# Editing a nanobody against a TraR/DksA family regulator

The surface this nanobody covers is formed by two stretches of its target, a TraR/DksA family transcriptional regulator from Ferrimonas balearica. One is an extended segment near the N-terminus, and the other is the end of a helix and the loops that follow it. Every structure and outcome here reflects how a structure prediction model sees the interface, and none comes from a laboratory measurement.

Target sequence: MKGGEGTRPVAVLTEAQLAELKARLLQREADSQRQMDELVASLKSRPPCFADAAERADYRRRQGLAERQIQQLQTRLGQIARARARMTRGEYGVCERSGQPIPLARLMAMPEVTTVTKDSED

Starting nanobody: EVQLVESGGGLVQPGGSLRLSCTASGMGYIILSMGWYRQAPGNQRELAATINNDGSTRYADSVKGRFTISRDKNTVYLQMNSLKPEDTAVYYCHLPGRFVDEYMAVYWGQGTQVTVSS

A model of the two together, with the target as the first chain:
Amino acid sequence: MKGGEGTRPVAVLTEAQLAELKARLLQREADSQRQMDELVASLKSRPPCFADAAERADYRRRQGLAERQIQQLQTRLGQIARARARMTRGEYGVCERSGQPIPLARLMAMPEVTTVTKDSED
Amino acid sequence: EVQLVESGGGLVQPGGSLRLSCTASGMGYIILSMGWYRQAPGNQRELAATINNDGSTRYADSVKGRFTISRDKNTVYLQMNSLKPEDTAVYYCHLPGRFVDEYMAVYWGQGTQVTVSS
């Protein structure tokens, strides 16, 4: 094994890029938390008195949509927490599946991603 | 100067065992996690296992129950049991990044060949 010149680093992100991504991640976390809090509050308010069955059915349908949105936000917040933990460990910006650098454009659009390809879930 | 030294690869029969090791030196900072990735011919590099400074571990589904990652300071080990031909690959030691010349960068070992064949 030839190890006389030290191990070469593989550049992932500049200090400026990492700082920008950290700021975007924190903003996305705050926005997601606020949206979730608003949706949760809307589900706890008393239902209005409905004039007919069609209005009641529509109300229940909208409740279901709100509950789905809450689940999506919870998933995003979990992804954000994972991405922040990776920043602490120095692993951020590297695909956790392959070890390839994640393209900067993908990180800038969705800083919570941890892979180079889109996840297959909701 | 950071240096990763990998060892422990080789040729083994199916069902056999190997233990890989990787020692990091020249870091100048506390290494918060270490890990192993592997790359079979014609495939993309894939995670095998990682271990954090607090001892928590993560494994690829394909190796769970057969591989055990462990760590002693700046040396990480991968105990590979019940080896299968599908485990044949070059195994790379991996360190998470630290800023080098204004970049956050990661380190890869040179790789050690593991061959499982009858």

Residues are numbered sequentially along each chain, without an antibody numbering scheme. Each design is made from, and compared with, the best one so far, called the incumbent.

## Pro96Ile

The binder's Pro96, in CDR3, rests against the target's Gly90. What does isoleucine do there?

Predicted binding is stronger, and this design becomes the incumbent. Ile96 packs on target Val94, so a branched nonpolar side chain plausibly finds a better partner than proline does. The binder's Arg58 and His94 also gain hydrogen bonds to the backbone of target Glu96 and Gly99, respectively. Binder Leu32 shifts from target Thr88 and Arg89 to Gly90, and binder Leu4 leaves target Thr7.

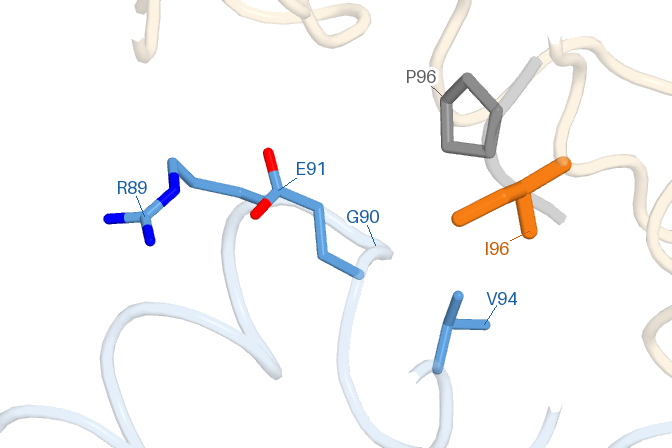
Pro96Ile near target Gly90 and Val94, with the old side chain gray, the new one orange and target residues blue. In every panel, a dashed line is a polar contact in that particular model; some don't hold up in repeat predictions, and the text doesn't count them.

## Val106Ile

In CDR3, the binder's Val106 pairs backbone to backbone with target Val10 and packs on target Val94. Does one more carbon matter?

The modelled interaction is about the same, so valine stays. Ile106 keeps both contacts and also reaches target Val12, Gln100 and Pro101. Touching more residues does not by itself improve a design.

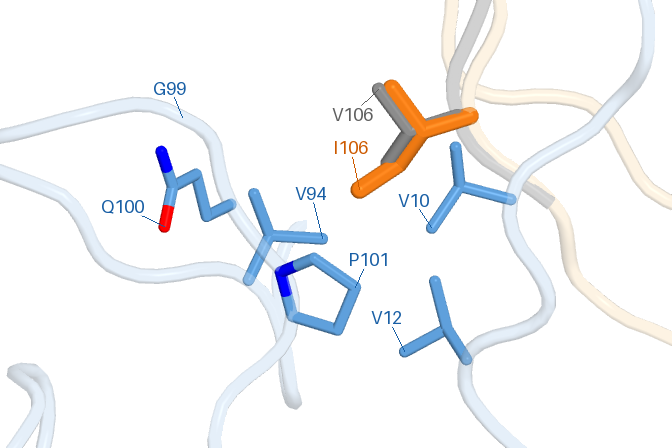
Val106Ile among target Val10, Val12, Val94 and Pro101.

## Asn52Asp

Asn52, in the binder's CDR2, lies against target Arg89. How does a negative charge fare beside that arginine?

This design is expected to be a weaker binder and is dropped. Asp52 does form a salt bridge with Arg89, but binder Arg58 loses its hold on target Glu96. The acidic target Glu91 is also nearby and may offset the attraction.

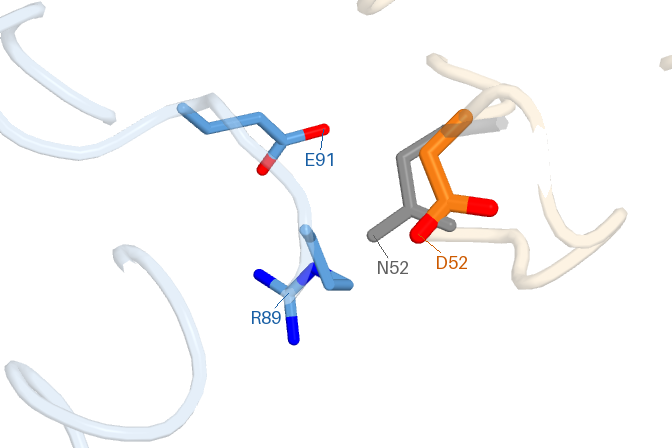
Asn52Asp with target Arg89 and Glu91.

## Ala105Asp

The binder's Ala105, in CDR3, only grazes the target from Pro9 to Val12. What follows if it becomes aspartate?

Predicted binding is far weaker, and alanine is kept. The model cannot place the binder with confidence, leaving no new contacts to read. A likely cause is the cost of pressing a charged group against this nonpolar stretch.

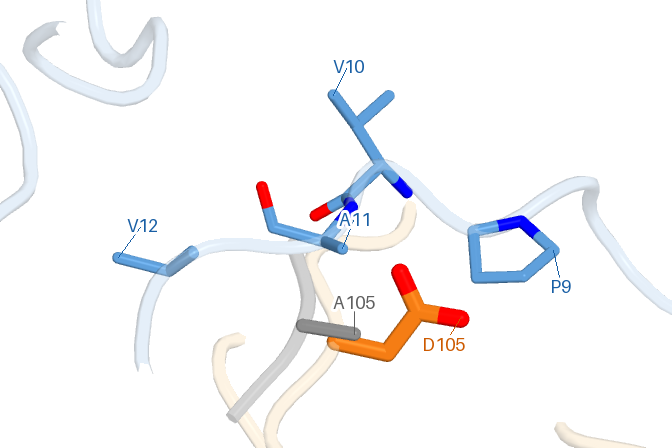
Ala105Asp laid onto the incumbent's pose, beside target Pro9 to Val12.

## Arg58Lys + Glu102Arg

Binder Arg58, in CDR2, packs on target Glu96 and hydrogen-bonds to its backbone, while sitting near the like-charged target Arg86. Binder Glu102, in CDR3, touches target Glu15 and shares a backbone hydrogen bond with it. How do lysine and arginine compare?

The modelled interaction gets weaker, and neither edit is kept. Lys58 trades Glu96 for a salt bridge with target Glu91, and lies close to both Arg86 and Arg89. Arg102 makes no lasting contact, though its charge complements Glu15. Either lost attachment could be responsible.

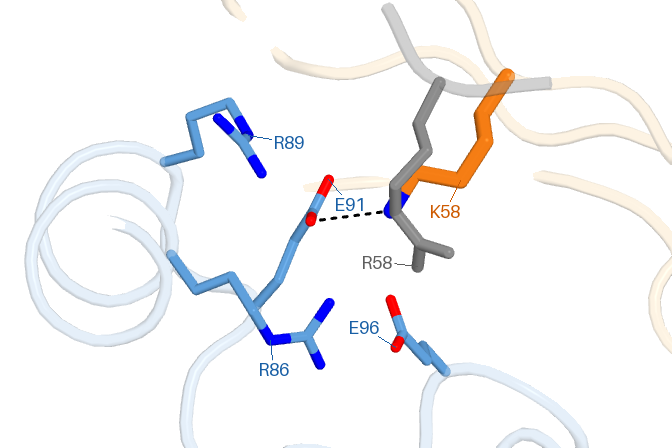
Arg58Lys with target Arg86, Arg89, Glu91 and Glu96.

## Arg58Phe + Tyr103Ile

Binder Arg58 holds target Glu96, and Tyr103, in the binder's CDR3, packs on target Thr14. What happens when both become nonpolar?

The result is expected to be a far weaker binder, so the incumbent stands. No reliable pose emerges. Phenylalanine cannot supply arginine's hydrogen bond and seems ill suited to such charged surroundings, but its effect cannot be separated from that of Ile103.

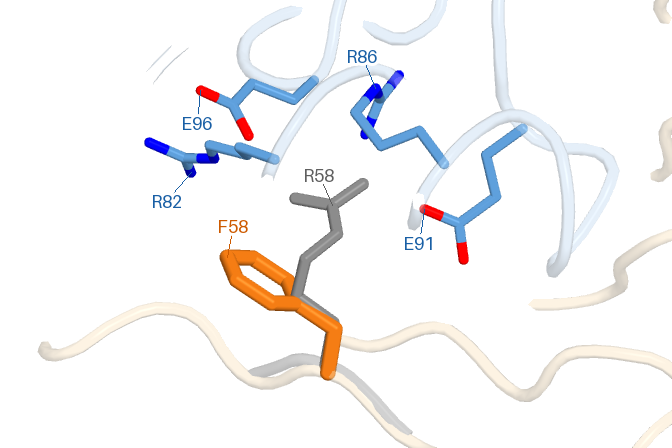
Arg58Phe laid onto the incumbent's pose, near target Arg82, Arg86, Glu91 and Glu96.

## His94Phe

At the base of CDR3, the binder's His94 packs on target Gly99 and hydrogen-bonds to its backbone. Can another ring take its place?

Predicted binding is weaker, and histidine remains. The binder adopts a different pose, in which Phe94 has no consistent contact with the target. Histidine's ring nitrogens can hydrogen-bond where phenylalanine's carbons cannot, which suggests that this bond helps position the binder.

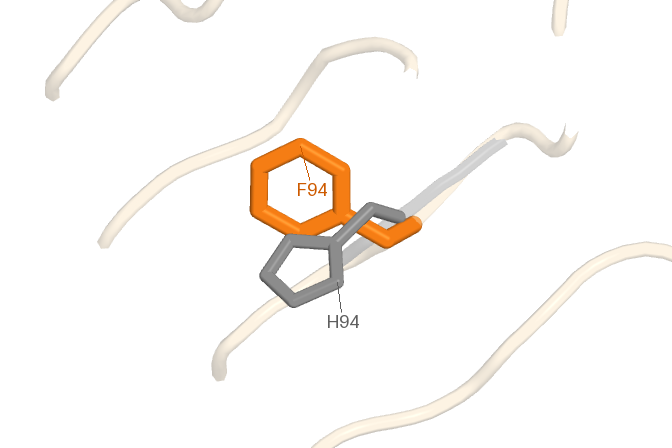
His94Phe with the earlier binder laid onto the new pose, where no target residue is close enough to draw.

## Ser33Thr

In the incumbent, Ser33 of the binder's CDR1 has no stable contact with the target. What does an added methyl group do?

The modelled interaction hardly changes, and the edit is set aside. Thr33 only brushes target Arg89 and Glu91. Elsewhere, binder Ala105 gains packing on target Pro9, binder Met104 loses it on target Val12, and binder Glu102 nears the like charge of target Glu15. These shifts may cancel.

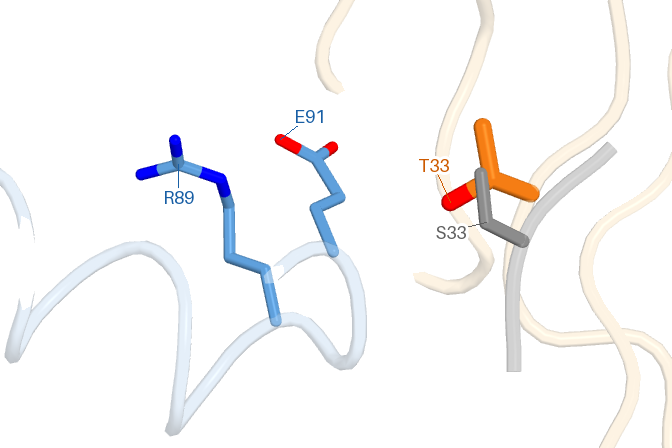
Ser33Thr with target Arg89 and Glu91.

## Asn52Ser

The binder's Asn52 packs on target Arg89. How does the smaller serine compare?

This design is expected to be a stronger binder and takes over as the incumbent. Ser52 keeps the packing and adds a hydrogen bond to target Glu91. A neutral hydroxyl probably suits a site with both charges nearby better than asparagine's amide or aspartate's carboxylate.

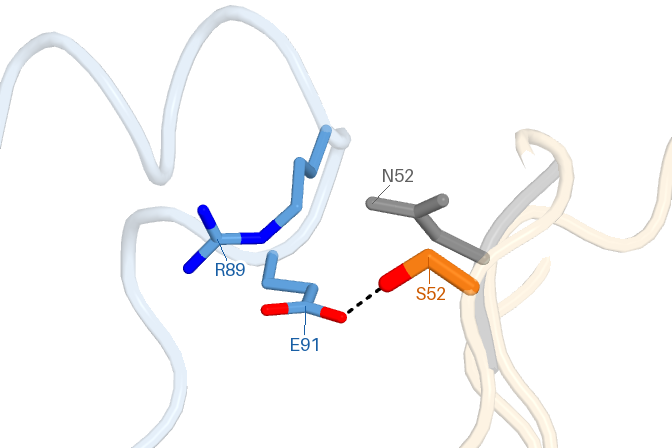
Asn52Ser with target Arg89 and Glu91.

## Ser33Thr + Tyr103Glu

Binder Ser33 now just reaches target Glu91, and binder Tyr103 skims target Leu13 and Thr14. What comes of threonine and glutamate together?

Predicted binding is essentially unchanged, so neither is adopted. Thr33 packs on Glu91, while Glu103 merely brushes target Ala11 and Leu13. Binder Ile96 loses its packing on Glu91, and binder Glu102 its backbone bond to target Glu15. That bond appears dispensable, at least in this combination.

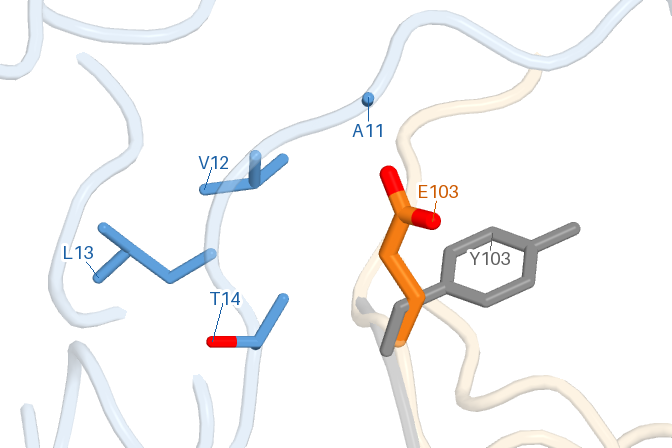
Tyr103Glu beside target Ala11 to Thr14.

## Val106Ile with Ser52 in place

Binder Val106 bonds to the backbone of target Val10 and packs on target Val94 and Pro101. Does isoleucine behave differently in this incumbent?

The modelled interaction holds level, and valine is retained. Ile106 adds target Val12 and Gln100 to those contacts. Valine apparently provides enough nonpolar surface already.

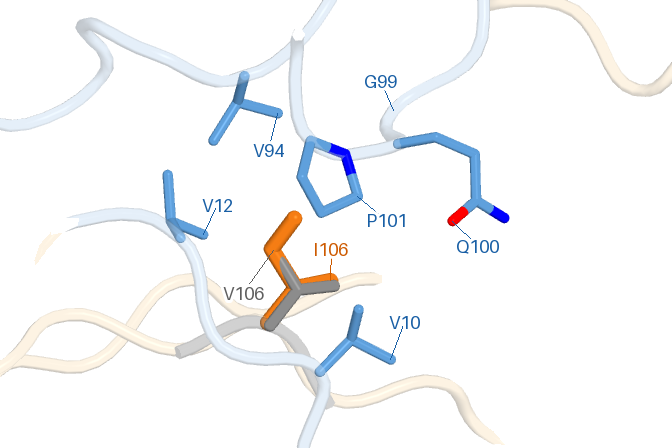
Val106Ile with target Val10, Val12, Val94, Gln100 and Pro101.

## Glu102Leu

Binder Glu102 packs on target Glu15, another acid, and their backbones hydrogen-bond. What does removing the binder's charge do?

This design is expected to bind about as well as the incumbent, which stays. Leu102 keeps the backbone bond without the packing, and binder Arg58 gains a salt bridge with target Glu96. The negative charge at binder position 102 seems neither necessary nor very costly.

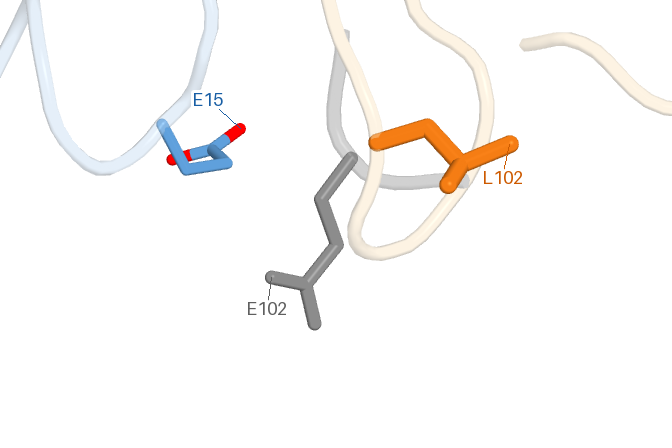
Glu102Leu with target Glu15.

## Ser52Thr

Binder Ser52 packs on target Arg89 and hydrogen-bonds to target Glu91. How does threonine serve?

Predicted binding is much the same, and serine is kept. Thr52 packs on both residues but lacks the hydrogen bond. The site seems to favor a small neutral side chain without depending on that particular bond.

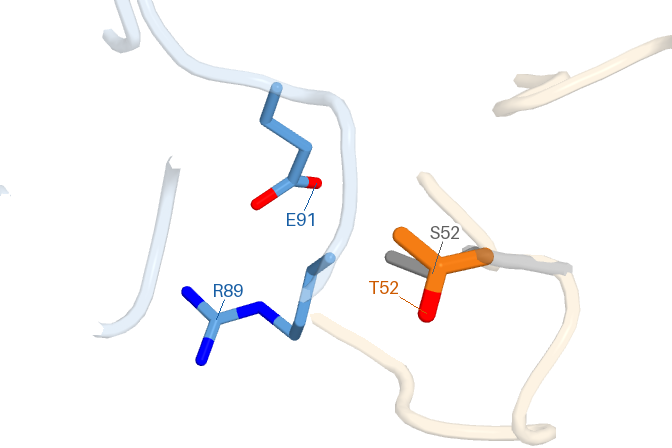
Ser52Thr with target Arg89 and Glu91.

## Tyr103Arg

The binder's Tyr103 lies lightly against target Leu13 and Thr14. Does a positive charge make a difference?

The modelled interaction stays roughly where it was, and the edit is not taken up. Arg103 makes the same faint contacts. With glutamate also tolerated in an earlier pair, this side chain probably faces mostly solvent.

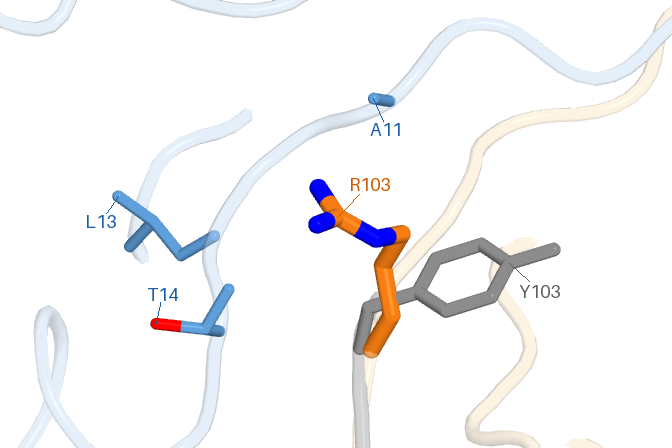
Tyr103Arg with target Ala11, Leu13 and Thr14.

## Tyr103Phe + Tyr107Leu

In the binder's CDR3, Tyr103 grazes target Leu13 and Thr14, while Tyr107 packs along target Thr7, Arg8 and Pro9. What happens when both tyrosines are replaced?

The modelled interaction gets stronger, and both edits pass into the new incumbent. Phe103 remains peripheral, and Leu107 packs on Pro9 alone. Binder Phe99 also reaches Pro9, binder Arg58 gains a salt bridge with target Glu96, and the hydrogen bond to target Glu91 passes from binder Ser52 to Ser33. The smaller leucine may let CDR3 settle around the proline, but neither edit is tested alone, so the credit belongs to the pair.

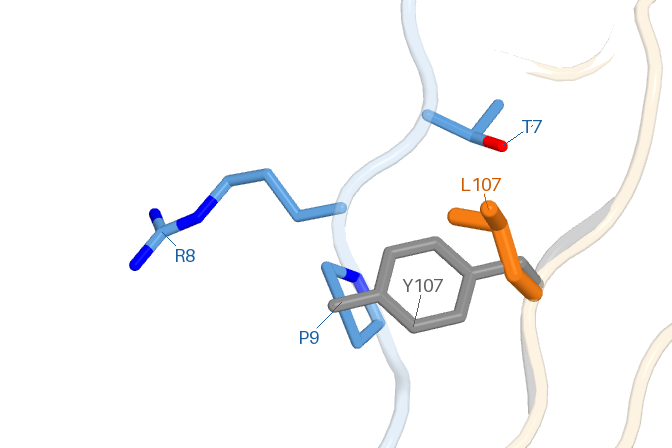
Tyr107Leu with target Thr7, Arg8 and Pro9.

## Ser56Gln

Ser56, in the binder's CDR2, scarcely reaches target Arg89. What does a longer polar side chain do?

Predicted binding shows no clear change, so serine stays. Gln56 packs on Arg89 and hydrogen-bonds to it. A bond between flexible surface side chains may gain little over the bonds each would make with water.

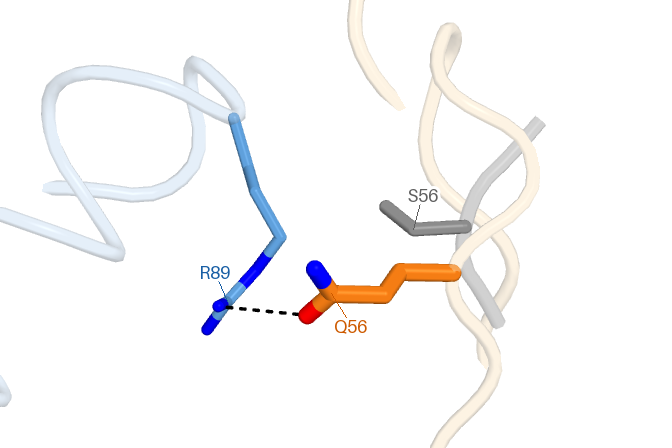
Ser56Gln with target Arg89.

## Ser56Thr + Val106Ile

Binder Ser56 brushes target Arg89, and binder Val106 contacts the backbone of target Val10 and packs on target Val94. What if each grows by one carbon?

This design is expected to be a comparable binder and is not carried forward. Thr56 packs on Arg89, while Ile106 keeps the backbone bond and packs on target Val10, Val94 and Pro101. Binder Ser52 regains its bond to target Glu91, and binder Leu107 reaches target Thr7. The contacts do not explain why these additions bring no benefit.

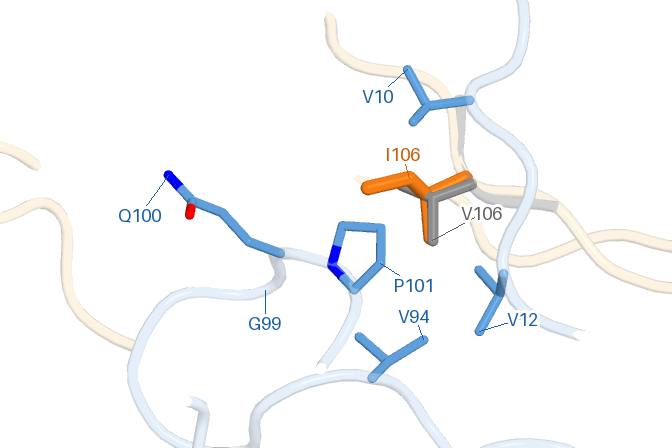
Val106Ile near target Val10, Val94 and Pro101.

## Val106Asp

Binder Val106 pairs with the backbone of target Val10 and rests its side chain on target Val94. How does the similarly sized aspartate fare?

Predicted binding is far weaker, and the edit is discarded. The model finds no dependable placement for the binder. Since valine and isoleucine both fit, the likely problem is a charge buried among nonpolar groups, perhaps also disturbing the backbone pairing.

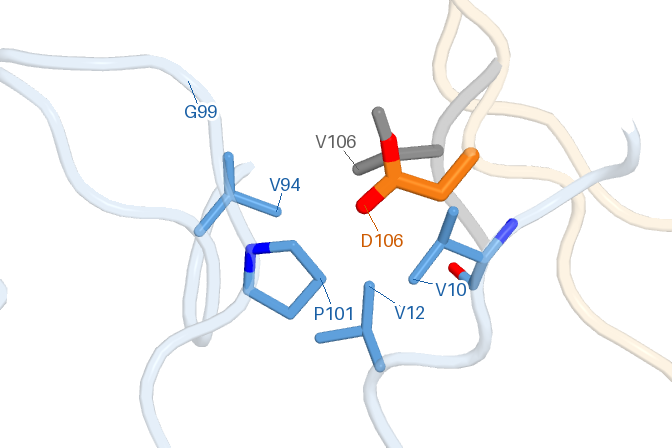
Val106Asp laid onto the incumbent's pose, among target Val10, Val12, Val94 and Pro101.

## What this target wants from a binder

The best design carries Asn52Ser + Pro96Ile + Tyr103Phe + Tyr107Leu. It is expected to be a far stronger binder than the starting nanobody, although its modelled interface is only moderately confident.

Final nanobody: EVQLVESGGGLVQPGGSLRLSCTASGMGYIILSMGWYRQAPGNQRELAATISNDGSTRYADSVKGRFTISRDKNTVYLQMNSLKPEDTAVYYCHLIGRFVDEFMAVLWGQGTQVTVSS

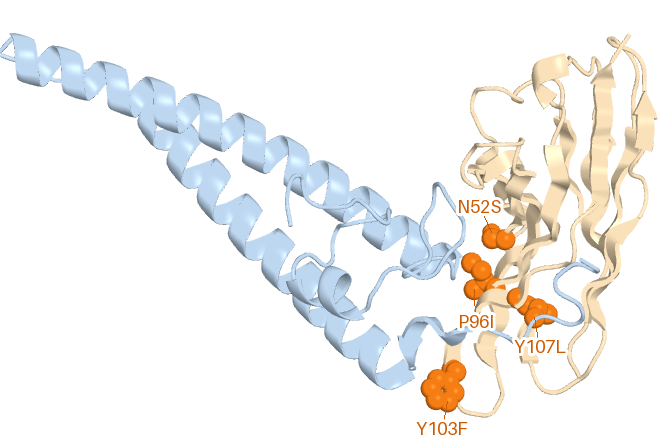
The final complex, with the target pale blue, the binder pale orange and the side chains that differ from the start as orange spheres.

The predictions favor a CDR3 that runs along the target's N-terminal strand, with binder Met104 and Val106 bonding to the backbone of target Val10, Val12 and Leu13. The side chains around this pairing do well when nonpolar: alanine at binder position 105, and isoleucine at 96 with valine or isoleucine at 106 to cover target Val94. Leu107, on target Pro9, is favored together with Phe103.

On the neighboring loop, the predictions favor polar partners. Binder His94 bonds to target Gly99, a small neutral serine or threonine at binder position 52 sits by target Arg89 and Glu91, and binder Arg58 holds target Glu96. Arg58 looks worth keeping, though it is only ever replaced alongside another edit. Framework Tyr37, Leu47 and Trp108 also contact this loop, but go untested.

Binder positions 33, 56, 102 and 103 accept some substitutions with little predicted effect. The edits to avoid are aspartate at binder positions 105 and 106 above all, then aspartate at 52 and phenylalanine at 94, along with the two paired edits that remove Arg58.